The binder covered a mixed surface on TsaE, a protein of tRNA threonylcarbamoyladenosine biosynthesis. Loops, strands and a helical stretch of the target presented an exposed tyrosine, several aliphatic side chains, and charges of both signs.

Target sequence: MPAFPPDTGPLKTGHLDTGPSEPGSFETGQSRLLRGPEEQRQFGAALAPTLPPAAVLFLEGELGAGKTTLTSGLIGALGFGGPVTSPTYALIHAYPTPAGRVLHVDAYRVRSVQELYELDLEDLIVGSRLSVVEWGERLYADYPDAMILRLEHLDGEEDVRRVTRLR

Starting design, a 77-residue minibinder: SKAVKLLRKLLEKDEGIMAEIGDQITPAERAALESSYATADRILADPGGASDEEIEDAIHRIVRDMTRVQIAVIRRQ

Co-folded model of the target and the binder:
């Protein structure tokens, strides 16, 4: 059961939320401001327990927008104590955690969805506790229940990132 | 070039991966990786002799081949 229902209609939809996520609440269309790497990690850590087994989480955002920092918080909350680095031009990193394997996937170099199917990545995702996928727009239709987050810089705010739940 | 820098970084990353899993891969998996690396080594020996497209294709082949090997190692565990 999701922690919170979607927005219920004409109430103040579109209001920009500006703080760290409270446990169990971050709905489609909402945004948060994350001030510095610590808040980015805390957001990821708070998000981890809300994601069901074998969930796929899509992250959008430019290089430096905080995707790896958010992911490190998420993986750390699942019990992994080692370093988390960007997959950078590698398709996949696998992190063992007490909660199960976490996949960190960078699909930037993927030229078609067929390439992912030829690698049997889908079976690996199903067997994982969680899969965090960057540059995965080609997969959005195949995982219609997956959360999509967009991270972006704010003009004039060097250490601030906005995270928006797109789906 | 930018593509050459990316290829160098990819090879450095793959050296680390091979240090971890190189004793867990099959001869066929090793041969496929060595073929892809040989192409990259040839490009890096004379970067001006390869187009950006050739370099990007070499990068794509290495990423695909290493990913296939990594997934195979994970599944055998």
């Amino acid at each position: 059961m999701p922690a919170f229902p979607p927005d219920t209609g004409p109430l103040k939809t579109g209001h920009l939320d500006t703080g760290p996520s409270e446990p169990g609440s971050f709905e489609t269309g909402q945004s948060r401001l994350l001030r510095g790497p610590e808040e980015q990690r805390q957001f990821g850590a708070a998000l981890a327990p809300t994601l069901p087994p074998a969930a796929v989480l899509f992250l959008e955002g430019e290089l430096g927008a905080g995707k790896t920092t958010l992911t490190s918080g998420l993986i750390g909350a699942l019990g992994f104590g080692g370093p988390v680095t960007s997959p950078t031009y590698a398709l996949i990193h696998a992190y063992p955690t007490p909660a199960g394997r976490v996949l960190h996937v960078d699909a930037y170099r993927v030229r078609s969805v067929q390439e992912l199917y030829e690698l049997d990545l889908e079976d690996l995702i199903v067997g994982s506790r969680l899969s965090v996928v960057e540059w995965g727009e080609r997969l959005y239709a195949d995982y219609p229940d997956a959360m999509i987050l967009r991270l972006e810089h704010l003009d004039g705010e060097e250490d601030v990132r906005r995270v928006t739940r797109l789906r | 070039s930018k593509a050459v820098k990316l290829l160098r970084k990819l090879l450095e990353k793959d050296e680390g991966i091979m240090a971890e899993i190189g004793d867990q891969i099959t001869p066929a998996e090793r041969a496929a990786l060595e073929s892809s690396y040989a192409t990259a080594d040839r490009i890096l020996a004379d970067p001006g002799g390869a187009s950006d497209e050739e370099i990007e294709d070499a990068i794509h082949r290495i990423v695909r081949d290493m990913t296939r090997v990594q997934i195979a190692v994970i599944r055998r565990q």

At the start, L6 and L10 of the binder's first helix rested against target Y89. The third helix ran from target R109, R111 and E115, across L91, I92 and L119, to R101 and L124. Nothing was measured: all structures and effects on binding came from a prediction model. Each candidate was compared with the template, the best design up to that point.

## Candidate 1: K13V and I71S

After K13V and I71S, predicted binding was worse than that of the template. Binder I71 had lain against target L119 and L124, while K13 only grazed the loop around target S86. The candidate could not be placed reliably, so its contacts offered no explanation. Losing a nonpolar side chain beside the leucines was a plausible cost, but neither change was isolated.

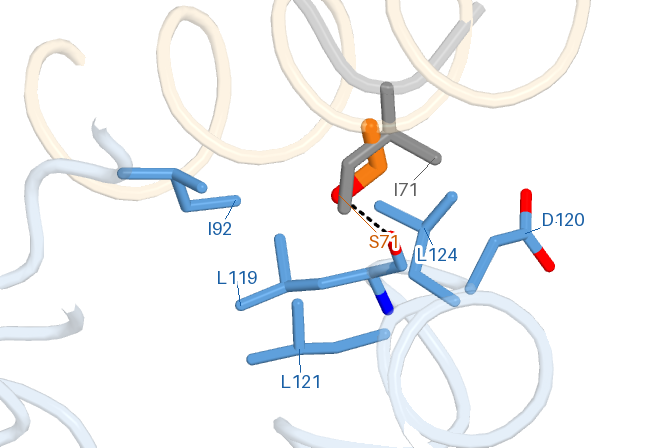
I71S is shown near target I92, L119, D120, L121 and L124, with the old side chain gray, the new one orange and target residues blue. Only one of the repeated predictions is pictured each time, with dashes for its possible hydrogen bonds; only those that persist from model to model count as bonds in the text.

## Candidate 2: R64P

Predicted binding to the target after R64P was reduced. Proline made closer contact with target L119 than arginine had, but binder I59 lost target R109, and H60 switched its hydrogen bond from target E115 to R111. Proline lacks a backbone amide hydrogen and probably disturbed the third helix.

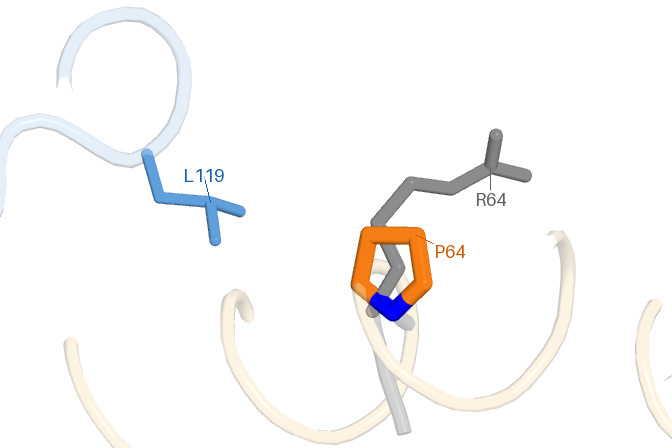
R64P is shown beside target L119.

## Candidate 3: R64K and I71V

With R64K and I71V, the binder was predicted to grip the target better. Lysine settled against target E115, a suitable partner for its positive charge, whereas arginine had only brushed L119. The smaller valine kept target L124 and exchanged L119 for D120, and binder R75 also reached L124. The credit could not be divided, and both changes entered the template.

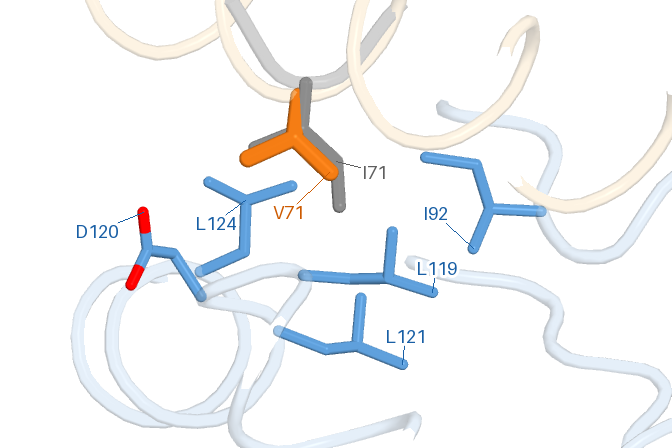
I71V is shown among target I92, L119, D120, L121 and L124.

## Candidate 4: L10M

The computed effect of L10M on binding was neutral. Methionine lay against target Y89 as leucine had, suggesting that either nonpolar side chain could cover the ring. The template kept leucine.

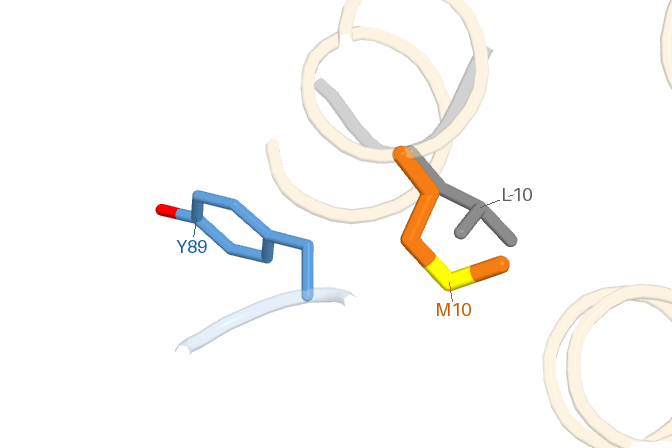
L10M is shown beside target Y89.

## Candidate 5: R75Q

Following R75Q, predicted binding was essentially unaltered. Arginine had formed salt bridges with target D120 and D123 and leaned on L124, all of which glutamine scarcely reached. These charge pairs, at the end of the helix, apparently added little, perhaps because water competed for them. R75 stayed.

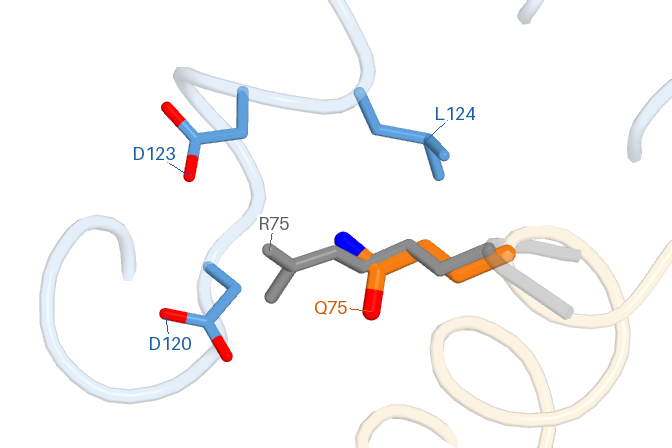
R75Q is shown with target D120, D123 and L124.

## Candidate 6: L10R

After L10R, the binder was expected to bind less well than the template. Arginine kept the contact with target Y89 and added a hydrogen bond to its backbone, while binder R75 lost target L124. The new bond may not have repaid the cost of placing a charge where leucine and methionine had both served.

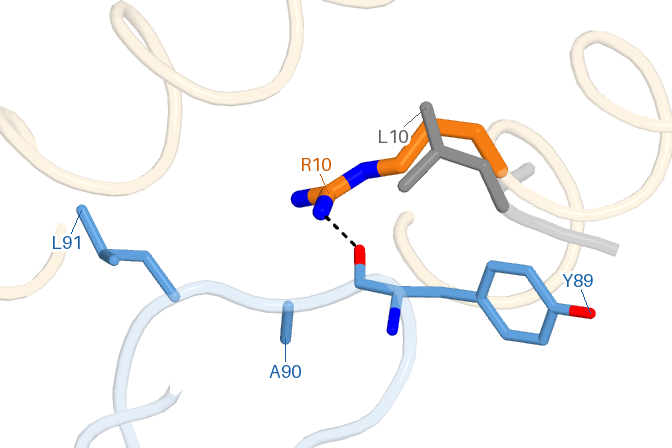
L10R is shown with target Y89, A90 and L91.

## Candidate 7: L6N and L10M

With L6N and L10M, modelled binding to the target improved. In the template, L6 was only marginally in contact with target Y89 and R109; asparagine both lay against Y89 and hydrogen-bonded to it. M10 stayed on the tyrosine. Binder V63 gained contacts with target A90 and L91, and K64 formed a salt bridge with target E115. Since L10M alone had been neutral, the gain pointed to L6N, by itself or together with methionine. Both were carried forward.

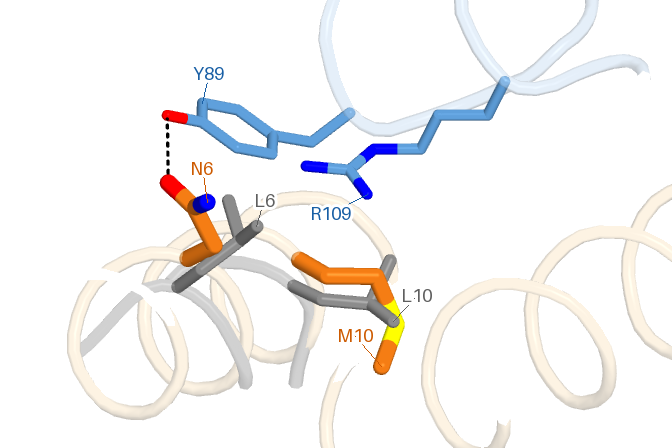
L6N and L10M are shown with target Y89 and R109.

## Candidate 8: N6S and E56Q

With N6S and E56Q, the predicted grip on the target was about the same. The shorter serine gave up the hydrogen bond to target Y89, and glutamine replaced the salt bridge to target R109 with a hydrogen bond. Unless the changes offset each other, neither original interaction was essential, so the asparagine's hydrogen bond was a doubtful explanation for the preceding gain. The template was retained.

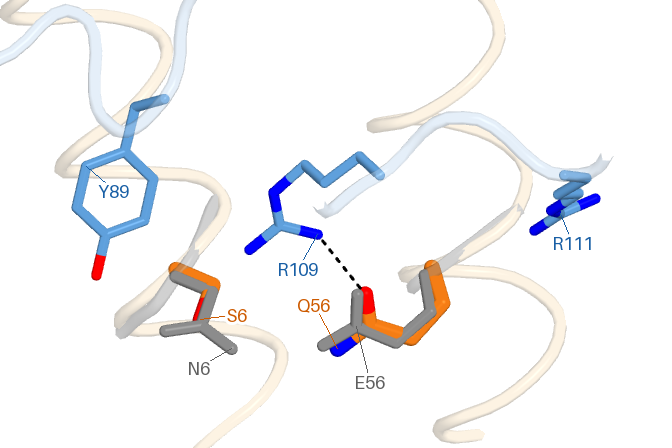
N6S and E56Q are shown with target Y89, R109 and R111.

## Candidate 9: V63M

The computed effect of V63M on binding was favorable. Methionine preserved valine's contacts with target A90 and L91 and extended to R109, although binder K13 lost touch with target Y89. The longer, flexible side chain probably filled the space between these loops more completely, and methionine also suits a helix better than valine does. M63 joined the template.

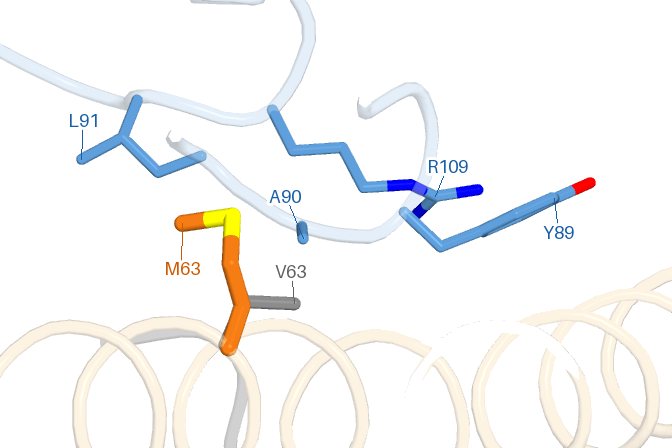
V63M is shown among target Y89, A90, L91 and R109.

## Candidate 10: E20Q and Q70Y

Following E20Q and Q70Y, predicted binding was reduced. Binder position 20 lost its hydrogen bond to target H93. Tyrosine spread over target I92, H93 and A94, bonding to the backbone of A94 instead of I92. Meanwhile binder M63, K64 and R75 lost target A90, L119 and D120, respectively. The bulky ring may have displaced the helix, though E20Q could equally have been responsible.

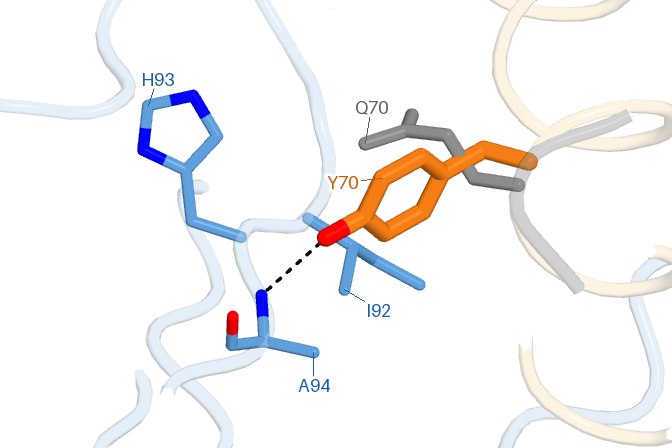
Q70Y is shown against target I92, H93 and A94.

## Candidate 11: Q70R

After Q70R, computed binding fell short of the template's. Arginine kept the hydrogen bond to the backbone of target I92 but no longer nestled against that residue. Binder T67 gained a bond to the backbone of target A90, while M63 lost its contact there. As with tyrosine, a larger side chain seemed to fit this strand less well than glutamine.

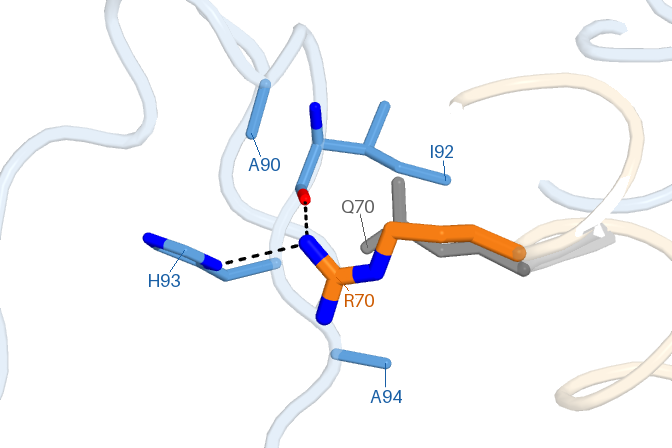
Q70R is shown with target A90, I92, H93 and A94.

## Candidate 12: K64E and V71G

Predicted binding to the target after K64E and V71G declined. Glutamate still touched target E115 and L119, but turned the salt bridge with E115 into a meeting of like charges. Glycine largely abandoned target L124, and contacts with target A90, A94 and D120 disappeared despite gains at H93 and E115. Repulsion, lost nonpolar surface and a looser helix were all plausible causes.

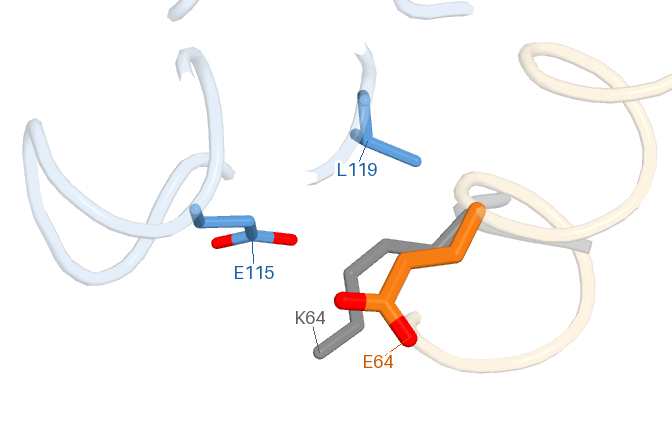
K64E is shown beside target E115 and L119.

## Candidate 13: K13L

With K13L, the binder was predicted to hold the target less firmly. In this template, lysine hydrogen-bonded to target T85 and the backbone of S86 and lay along P87. Leucine, whose side chain cannot donate hydrogen bonds, turned to target Y89 and A90. Binder Q70 also lost its backbone bond, and I74 and R75 lost target A94 and D120. The lysine probably helped to hold the whole binder in position.

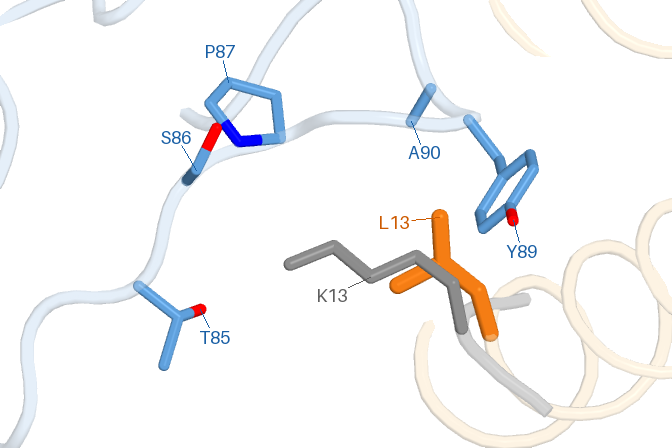
K13L is shown with target T85, S86, P87, Y89 and A90.

## Candidate 14: R68S

R68S had no clear effect on modelled binding. Arginine had rested on target L119, and serine left it almost free. That contact seemed dispensable, possibly because binder K64 and T67 also covered the leucine. The template kept R68.

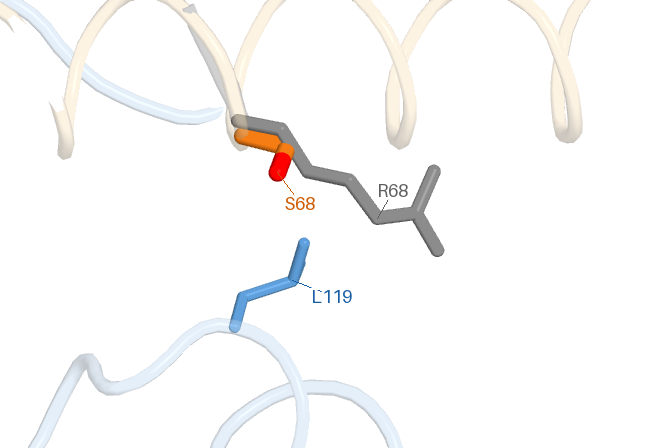
R68S is shown beside target L119.

## Candidate 15: E20R and R68Y

Following E20R and R68Y, predicted binding was weakened. Arginine at binder position 20 failed to keep the hydrogen bond to target H93. Tyrosine made little contact with target L119, and binder K64 lost that leucine too. Because serine had been tolerated at 68, suspicion fell on E20R or on the tyrosine's bulk.

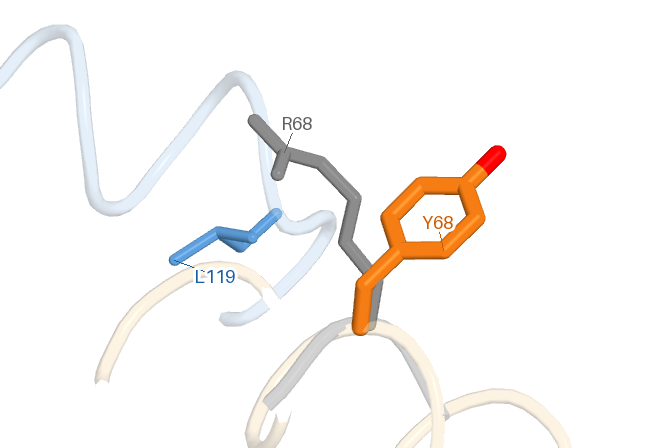
R68Y is shown beside target L119.

## Candidate 16: K9E and V71T

After K9E and V71T, binding was predicted to be poorer than the template's. Glutamate stayed against target Y89 and added a hydrogen bond to it, but binder K13 lost target P87 and the backbone of S86. Threonine kept valine's contact with target L124, while bringing a hydroxyl to a nonpolar partner. Either the disturbed lysine or this polarity could have mattered.

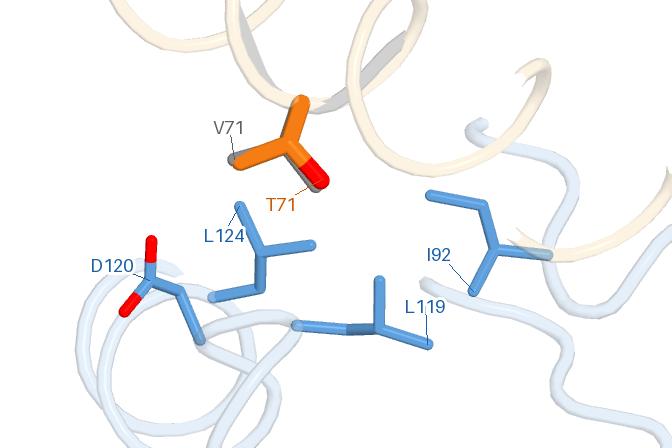
V71T is shown among target I92, L119, D120 and L124.

## Candidate 17: H60Q and I74V

Predicted binding to the target after H60Q and I74V dropped sharply. Glutamine remained against target R111, but traded histidine's hydrogen bond to E115 for one to the backbone of R109. The shorter valine kept target R101 and L124 but lost A94. Binder M63 and R75 also lost target A90 and D120. Weakening both ends of the helix's contact surface might explain the large loss, though the changes were not tested separately.

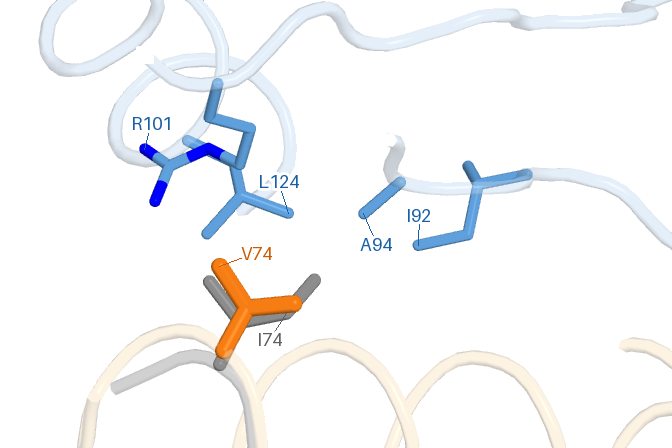
I74V is shown among target I92, A94, R101 and L124.

## What the predictions favored

The best design was candidate 9, which carried L6N, L10M, V63M, R64K and I71V. Its interface was modelled with confidence, and its predicted binding was far better than that of the starting design.

Final sequence: SKAVKNLRKMLEKDEGIMAEIGDQITPAERAALESSYATADRILADPGGASDEEIEDAIHRIMKDMTRVQVAVIRRQ

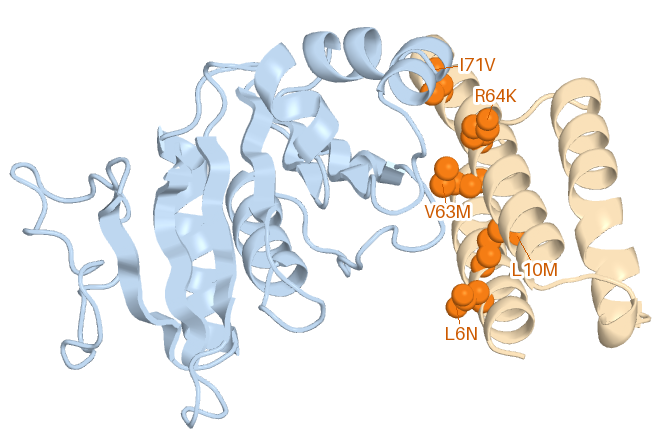
The final complex is shown with the target pale blue, the binder pale orange and side chains that differ from the start as orange spheres.

The predictions favored a third helix that matched the target's alternating nonpolar and charged patches. Single changes supported methionine at binder position 63, reaching target A90, L91 and R109, and glutamine at 70, fitted to target I92. Paired changes suggested, less certainly, histidine at 60 and lysine at 64 facing target E115, with valine at 71 and isoleucine at 74 covering L124.

On the binder's first helix, they favored lysine at 13 for the target's T85–P87 loop, and leucine or methionine at 10 against Y89. A small polar residue at 6 and glutamate at 20, near target H93, had support only from paired changes. Binder positions 68 and 75 tolerated smaller neutral residues, and 56 appeared to accept glutamine.

The predictions argued against proline at binder position 64, arginine at 10, leucine at 13 and larger residues at 70. More tentatively, they disfavored a negative charge facing target E115 and glycine or a polar residue at binder position 71. An added hydrogen bond was no guarantee of better predicted binding when contacts elsewhere were lost.